Target, the sulfurtransferase complex subunit TusC from Gammaproteobacteria: MKSVAFVFSHMPYGTSSGLEGLNAALAVGRLNKNLGIFFIGDGILQLYPDQHPEIILNRHYYSTFYVLKLYGIKKYYLCFDSLVERGLSVKEFHLLDVNIVDSKTIKKQLVSYDHVLTF

Starting nanobody: QVQLQESGGGLVQAGGSLRLSCAASGSTFRILAMGWYRQAPGKEREQVAGILRNGSTNYADSVKGRFTISRDNDTVYLQMNSLKPEDTAVYYCAAALSVRLDRESEYDYWGQGTQVTVSS

Computed backbone of the complex, before any changes:
């Protein structure tokens, strides 16, 4: 099976890109377990529990990411440098059992994927 | 493979000071977290202190105010002041390329250890 990286680069409110990426990952993840889920830049906010005040997008949205774990998807990464740039603490990011790694590590890992989709 | 080499251990009188250092080499990826663990005879290994690449630190309650962890790139230091006989242990350097909050073990690489002995 080809490896596919799903990169979330936008915040969860003000756009539907995060929901589009989640739905795409769910659709592919039913049949392909060789997926990596990456949260970079403003995309790290997809997993920030107390900063989703918008009612339009906040109906258990980030808890729906857990469906990917039920599909057997195991690779979840969050950019450390993106946290530092936004003044956010590592202690806030325990959703999905995400691996917090630096930006150079993420870049190296993404090069190894057959396909990279950005949302 | 990351290789960790500790130095600075030895014998010291109670109330004295030691400075441990540990250099990491051989990593293809940047090391996100480094730290110190210790294990006394007959006891489980316990975390002493940790430090992230951005300078954030944490300490075991038993060493707060006496030990200071610091970091220069991939070299980590532990300044140990006001040493007590209960600080006697083998001290291990540890390093990790990632951090996860729901795991009890966060470190992927370990040094061989350096003996610290505090006599009363």
């Amino acid at each position: 099976m080809k490896s596919v990286a799903f990169v979330f680069s936008h915040m969860p409110y003000g756009t539907s890109s995060g929901l589009e990426g989640l739905n795409a990952a769910l659709a592919v993840g039913r049949l392909n377990k060789n997926l990596g889920i990456f949260f970079i830049g403003d995309g790290i906010l997809q997993l920030y529990p107390d900063q989703h005040p918008e009612i339009i997008l906040n109906r258990h949205y980030y808890s729906t990411f857990y469906v990917l774990k039920l599909y057997g998807i195991k690779k979840y990464y969050l950019c450390f440098d993106s946290l530092v740039e936004r003044g956010l603490s590592v202690k806030e990011f325990h959703l999905l059992d995400v691996n917090i790694v630096d930006s150079k590590t993420i870049k190296k890992q993404l090069v190894s994927y057959d396909h990279v989709l950005t949302f | 493979q990351v290789q960790l080499q500790e130095s600075g251990g030895g014998l010291v009188q109670a109330g004295g000071s030691l400075r441990l250092s540990c250099a990491a080499s051989g990593s293809t990826f940047r090391i996100l977290a480094m730290g110190w663990y210790r294990q006394a005879p007959g006891k489980e290994r316990e975390q002493v202190a940790g430090i992230l690449r951005n300078g954030s630190t944490n300490y075991a309650d038993s060493v707060k105010g006496r030990f200071t962890i610091s970091r220069d790139n991939d070299t980590v230091y532990l300044q140990m002041n006001s040493l007590k006989p209960e600080d006697t242990a083998v001290y291990y350097c540890a390093a990790a390329l990632s951090v996860r909050l729901d795991r009890e073990s966060e470190y992927d690489y370990w040094g061989q250890g350096t003996q610290v002995t505090v006599s009363s």

The site combined the target's nonpolar Phe80, Val84, Val90 and Ile100 with its acidic Asp81, Asp97 and Asp102. All structures and binding outcomes here were computed, not measured. Numbering runs sequentially along each chain, not by an antibody scheme, and residues are the nanobody's unless assigned to the target.

In the starting design, the first current lead, CDR1 placed Phe29, Arg30 and Leu32 against the target, and CDR2 contributed Arg53 and Asn54. In CDR3, Val99 formed a backbone hydrogen bond with target Ile100, and Leu101 rested on target Val90, Lys91 and His94.

## Mutant 1: positions 29, 34 and 53

With serine in place of Phe29, threonine in place of Met34 and tyrosine in place of Arg53, predicted affinity fell sharply. Phe29 had touched target Thr105 and Lys108, while Arg53 had lain against target Phe80 and formed a salt bridge with target Asp81. Met34 had no steady contact. The mutant could not be placed reliably, so the missing charge was only one possible cause.

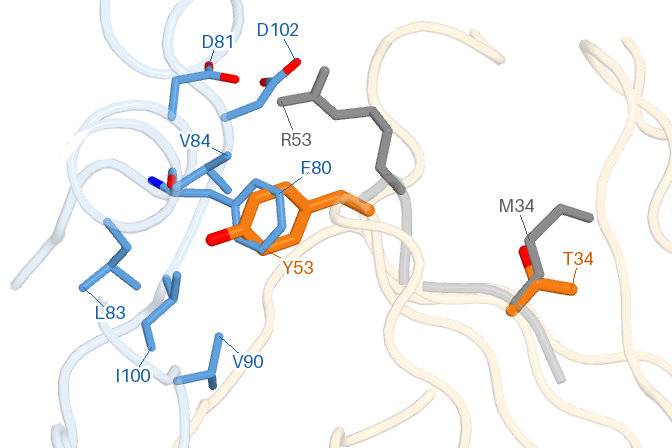
Tyr53 and Thr34, overlaid on the earlier pose with target Phe80, Asp81 and Val84, showing old side chains in gray, new ones in orange and target residues in blue. In every panel, a dashed line is a polar contact in that particular model; the text counts only contacts that most of the models share.

## Mutant 2: positions 29, 53 and 106

Serine in place of Phe29, glycine in place of Arg53 and aspartate in place of Glu106 gave a mutant predicted to bind far worse. No dependable pose emerged. Glu106 had made no consistent contact, whereas glycine removed the entire side chain that had paired with target Asp81.

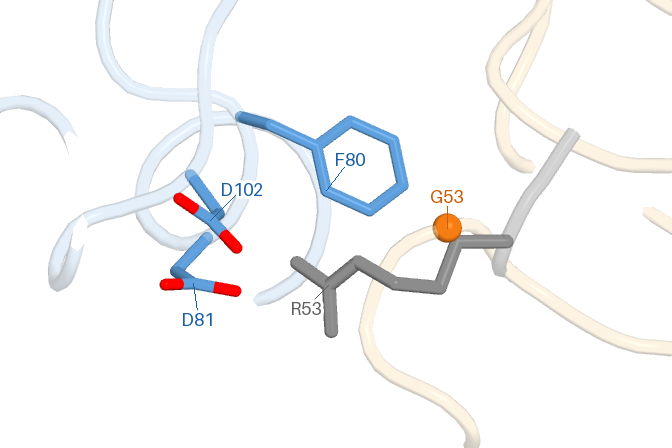
Glycine in place of Arg53, with target Phe80, Asp81 and Asp102.

## Mutant 3: positions 30 and 52

Tyrosine in place of both Arg30 and Leu52 was inferior by the score. Arg30 had formed a salt bridge with target Asp102, and Leu52 had grazed target Phe80 and Val90. Two bulky rings may have fitted poorly, but the pose was too uncertain to tell.

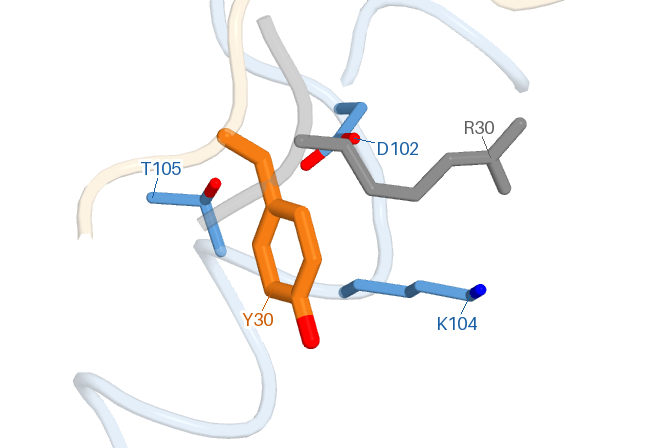
Tyrosine in place of Arg30, with target Asp102, Lys104 and Thr105.

## Mutant 4: positions 29 and 100

Predicted affinity fell steeply with tyrosine in place of Phe29 and phenylalanine in place of Arg100. The first edit added only a hydroxyl. The second removed a hydrogen bond to target Asn99, which a phenyl ring cannot replace. That loss may have mattered, though there was no trustworthy pose to inspect.

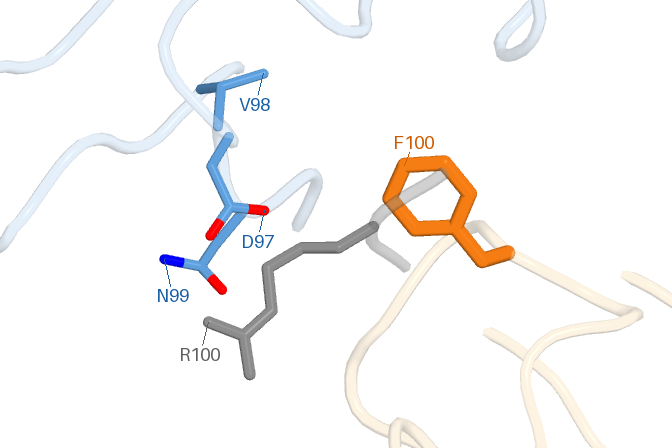
Phe100, overlaid on the earlier pose, with target Asp97, Val98 and Asn99.

## Mutant 5: positions 29, 30 and 101

Serine in place of Phe29, leucine in place of Arg30 and tryptophan in place of Leu101 produced a mutant predicted to bind far better. It became the current lead.

Trp101 lay against target Lys91, Phe93 and His94, exchanging leucine's contact with target Val90 for an aromatic neighbour. Its broad ring plausibly suited this surface. Leu30 gave up the salt bridge but packed against target Asp102 and Lys104, which Ser29 only brushed. Elsewhere, Leu32 gained target Val101 and Asp102, Val99 reached target Val90, and Arg103 lost its salt bridge to target Asp97.

No edit could be credited alone. Still, Ser29 had also appeared in mutants 1 and 2, so suspicion there shifted toward the loss of Arg53.

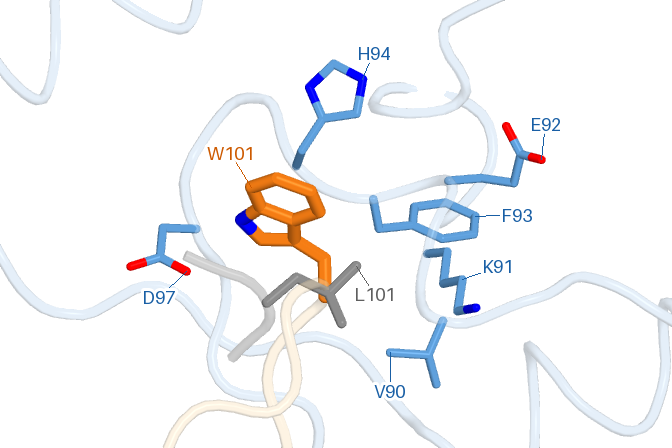
Tryptophan in place of Leu101, with target Val90, Lys91, Phe93 and His94.

## Mutant 6: positions 32, 97 and 101

Predicted affinity rose with isoleucine in place of Leu32, arginine in place of Leu97 and proline in place of Trp101. This mutant took over as the current lead.

Pro101 kept target Phe93 but traded target Lys91 and His94 for the nonpolar Val90, Val98 and Ile100, a reasonable setting for its compact ring. Ile32 retained target Phe80 and Asp102 and exchanged target Val101 for Ile100. Arg97, like the leucine before it, hardly met the target. The nanobody's Asp102 gained a hydrogen bond to target His94 and no longer sat close to the like-charged target Asp97. Any of these shifts could have helped.

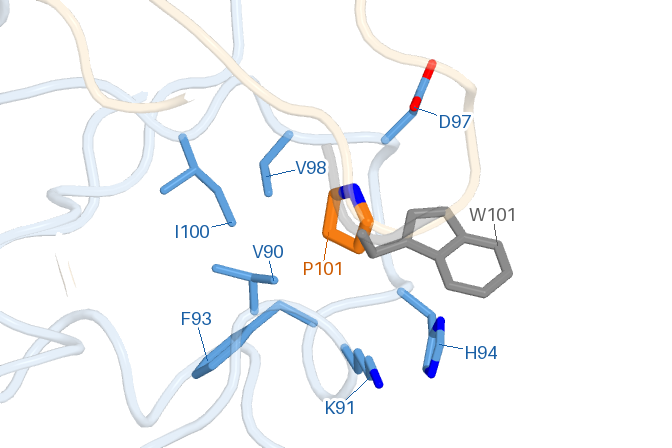
Proline in place of Trp101, with target Val90, Phe93, Val98 and Ile100.

## Mutant 7: positions 32, 98 and 101

A mutant with tyrosine in place of Ile32, phenylalanine in place of Ser98 and leucine in place of Pro101 was far inferior by the score. Ile32 and Pro101 had both sat against nonpolar target residues, while Ser98 had skimmed the target's strand around Ile100. Every edit added bulk, so crowding was conceivable, but the mutant had no reliable pose.

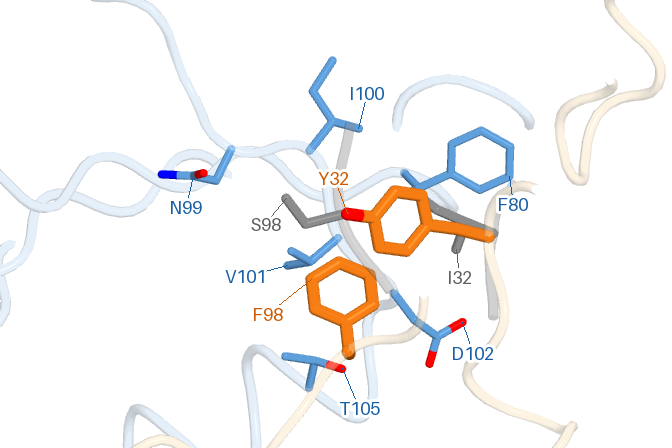
Tyr32 and Phe98, overlaid on the earlier pose, with target Phe80, Asn99, Ile100, Val101 and Asp102.

## Mutant 8: positions 53 and 101

Tyrosine in place of Arg53 and valine in place of Pro101 made predicted affinity fall a long way. In the current lead, Arg53 formed salt bridges with both Asp81 and Asp102 of the target, which neutral tyrosine could not reproduce. Valine stayed nonpolar but lacked proline's backbone constraint. The binding arrangement was left unresolved.

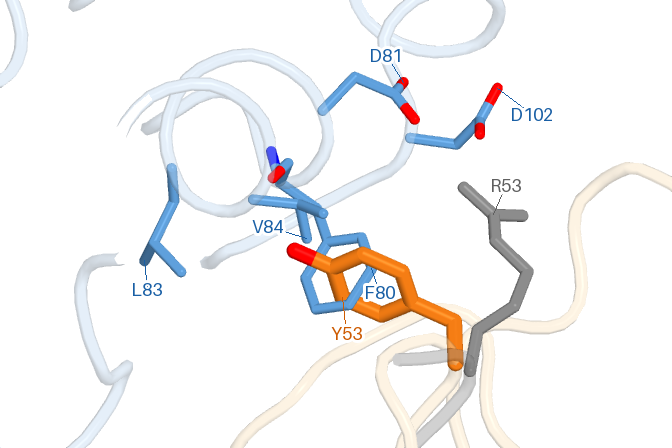
Tyr53, overlaid on the earlier pose, with target Phe80, Asp81 and Asp102.

## Mutant 9: positions 53 and 54

With tyrosine in place of Arg53 and glutamine in place of Asn54, the nanobody was predicted to bind much worse. Asn54 had rested on target Phe80 and Val84, and glutamine merely lengthened it. No convincing pose was found, although Pro101 was intact this time, adding to the indirect case for Arg53.

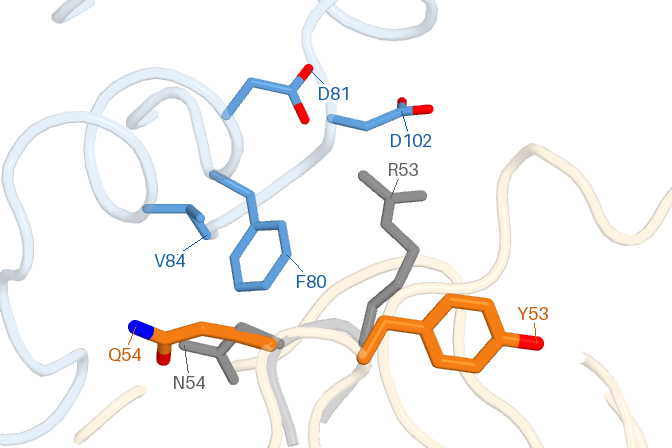
Tyr53 and Gln54, with target Phe80, Asp81, Val84 and Asp102.

## Mutant 10: positions 98, 99 and 101

Asparagine in place of Ser98, tyrosine in place of Val99 and alanine in place of Pro101 were together markedly inferior by the score. Asn98 remained peripheral. Tyr99 preserved the backbone hydrogen bond to target Ile100 and added contact with target Val90. Ala101, however, touched target Lys91 and His94 instead of proline's nonpolar partners, including target Phe93. That lost packing may have outweighed what tyrosine added.

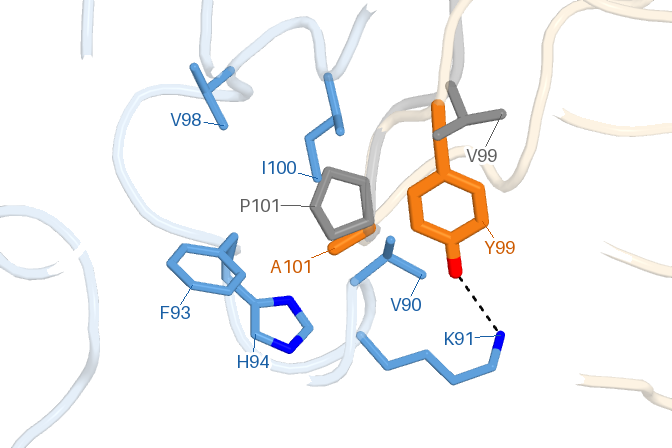
Tyr99 and Ala101, with target Val90, Lys91, Phe93, His94 and Ile100.

## Mutant 11: positions 29, 53 and 101

Predicted affinity fell heavily with arginine in place of Ser29, aspartate in place of Arg53 and threonine in place of Pro101. The mutant could not be positioned with confidence. In the earlier arrangement, Asp53 would have faced the target's Asp81 and Asp102, and Arg29 would have neighboured target Lys104, so repulsion was possible. Threonine also brought a hydroxyl toward a nonpolar patch.

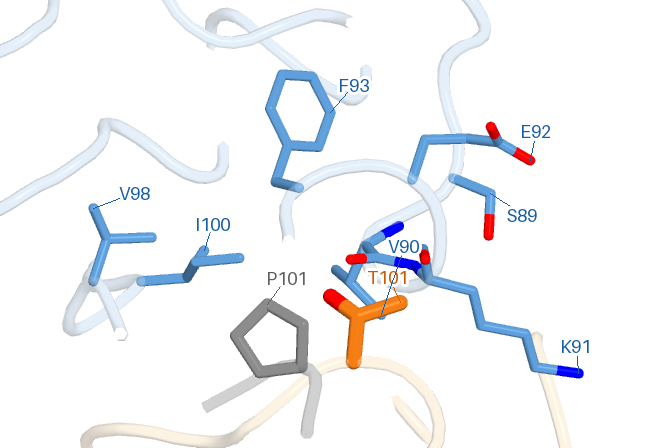
Thr101, overlaid on the earlier pose, with target Val90, Phe93, Val98 and Ile100.

## Mutant 12: positions 29, 54 and 103

Histidine in place of Ser29, tyrosine in place of Asn54 and methionine in place of Arg103 yielded a mutant predicted to bind far worse. His29 met target Lys104, and Tyr54 kept asparagine's partners, target Phe80 and Val84. Met103 touched target Lys91, giving up the salt bridge to target Asp97 that Arg103 had regained in the current lead. Elsewhere, Leu30, Ile32 and Arg100 lost packing, while Pro101 reached target Asp97. Mutant 5 had improved despite losing that bridge, so these contacts did not clearly explain so large a fall.

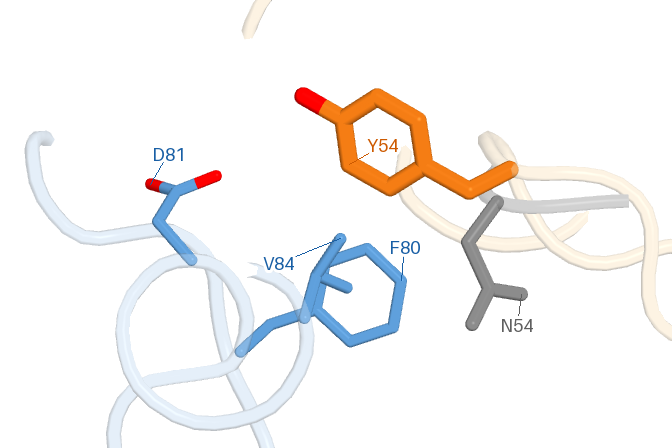
Tyrosine in place of Asn54, with target Phe80, Asp81 and Val84.

## Mutant 13: positions 30, 53 and 99

Arginine in place of Leu30, with tyrosine in place of both Arg53 and Val99, was far inferior by the score. The edits replaced residues touching target Lys104, Phe80 and Ile100, respectively, and no credible pose remained. Arg30 had originally paired with target Asp102, but restoring it did not rescue this mutant.

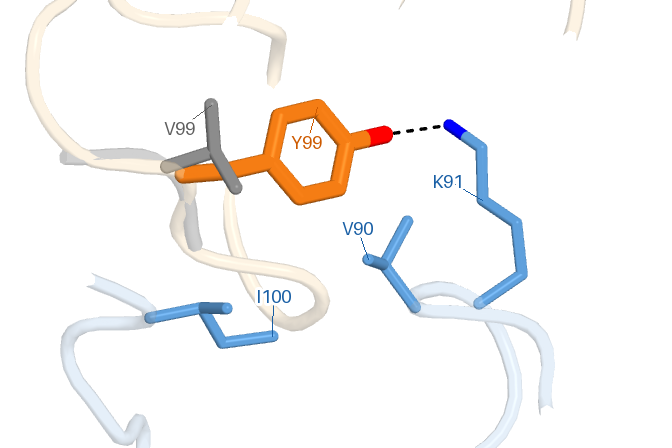
Tyrosine in place of Val99, with target Val90, Lys91 and Ile100.

## Mutant 14: positions 32, 53 and 102

With histidine in place of Ile32, lysine in place of Arg53 and asparagine in place of Asp102, predicted affinity fell sharply. Lysine kept the charge but lacked arginine's broad, flat tip, which may have suited the target's paired aspartates. Histidine also made the contact with target Phe80 more polar, and asparagine altered the partner of target His94. An uncertain pose left these explanations open.

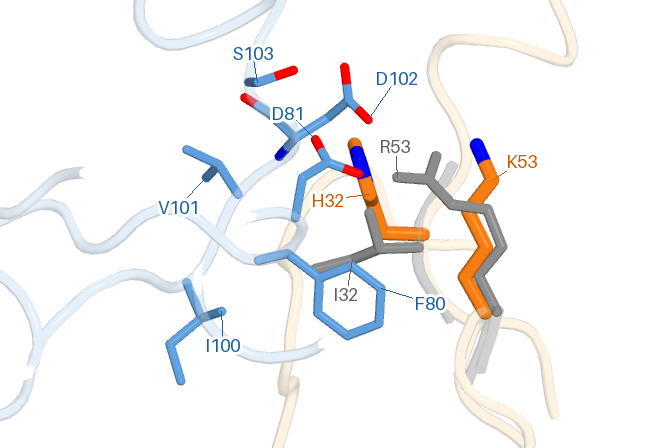
His32 and Lys53, overlaid on the earlier pose, with target Phe80, Asp81, Ile100 and Asp102.

## Mutant 15: positions 98 and 100

Phenylalanine in place of Ser98 and threonine in place of Arg100 were predicted to make binding much worse. In the current lead, Arg100 formed a salt bridge with target Asp97 and a hydrogen bond with target Asn99. Short, neutral threonine was unlikely to replace both. The pose was unreliable, however, and Phe98 had also appeared in mutant 7, so either edit could have been responsible.

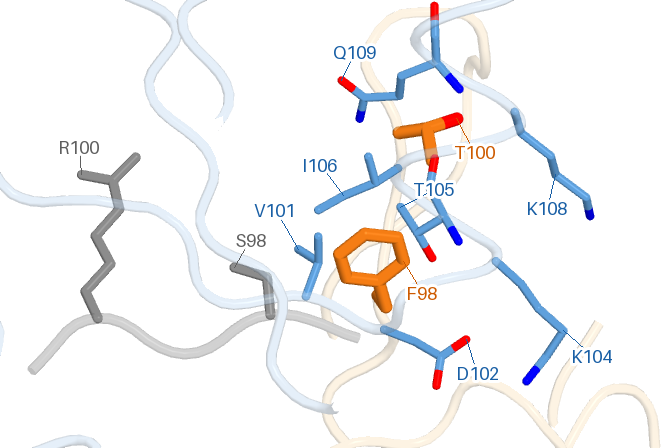
Thr100 and Phe98, overlaid on the earlier pose, with target Val101, Asp102, Thr105 and Lys108.

## Mutant 16: positions 52, 101 and 103

The combination of tryptophan in place of Leu52, valine in place of Pro101 and asparagine in place of Arg103 was greatly inferior by the score. Leu52 and Pro101 had both touched target Val90, and Arg103 had paired with target Asp97. A large ring at 52 may have been hard to accommodate, as in mutant 3, but no firm pose was available to show this.

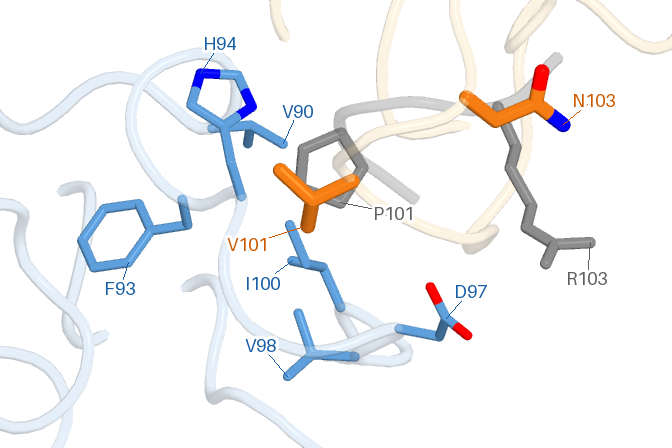
Val101 and Asn103, with target Val90, Phe93, His94 and Asp97.

## Mutant 17: positions 101 and 102

Predicted affinity rose with tryptophan in place of Pro101 and asparagine in place of Asp102, making this mutant the current lead. Trp101 spread across target Lys91, Phe93, His94 and Asp97. Asn102 made no steady contact, so the hydrogen bond from that position to target His94 disappeared. Arg103 also lost its salt bridge to target Asp97.

Removing a negative charge near target Asp97 may have helped the tryptophan settle, but the edits were not tested apart. Since proline had replaced tryptophan in an earlier improvement, the preference at 101 probably depended on the other edits.

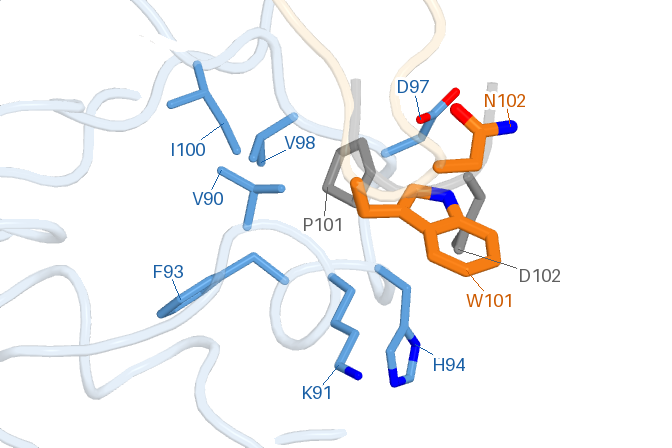
Trp101 and Asn102, with target Lys91, Phe93, His94 and Asp97.

## The resulting design and its site

Mutant 17 was the best overall, predicted to bind far better than the start and with a confidently modelled interface. It carried Ser29, Leu30, Ile32, Arg97, Trp101 and Asn102.

Final sequence: QVQLQESGGGLVQAGGSLRLSCAASGSTSLIIAMGWYRQAPGKEREQVAGILRNGSTNYADSVKGRFTISRDNDTVYLQMNSLKPEDTAVYYCAAARSVRWNRESEYDYWGQGTQVTVSS

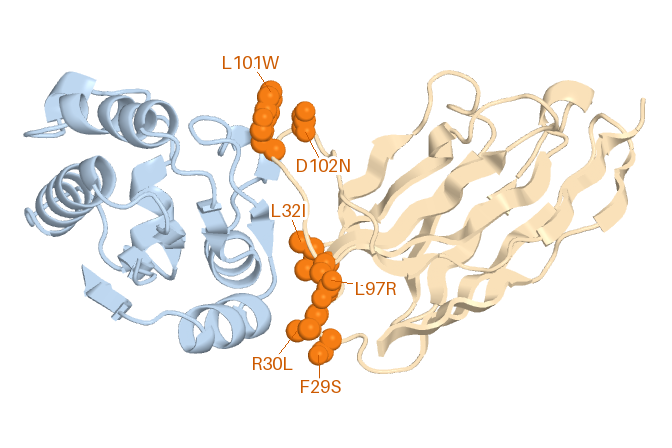
The whole final complex, with the target pale blue, the nanobody pale orange and side chains that differ from the start as orange spheres.

The predictions favored arginine at 53, lying on target Phe80 and bridging target Asp81 and Asp102, and arginine at 100, engaging target Asp97 and Asn99. Every mutant that replaced either fared far worse, though always with other edits present. At 101 they favored tryptophan or proline, both of which reached target Phe93.

Around these, the best design used medium-sized aliphatic side chains: Leu30 against target Asp102 and Lys104, Ile32 against target Phe80, Leu52 against target Val90, and Val99 against target Ile100, with its backbone hydrogen bond. Asn54 covered target Phe80 and Val84. A large residue at 29 and salt bridges from 30 and 103 appeared dispensable.

On this combined-edit evidence, the predictions favored avoiding aromatic rings at 32, 52, 54, 98 and 99, alanine, valine or threonine at 101, and any replacement of Arg53 or Arg100.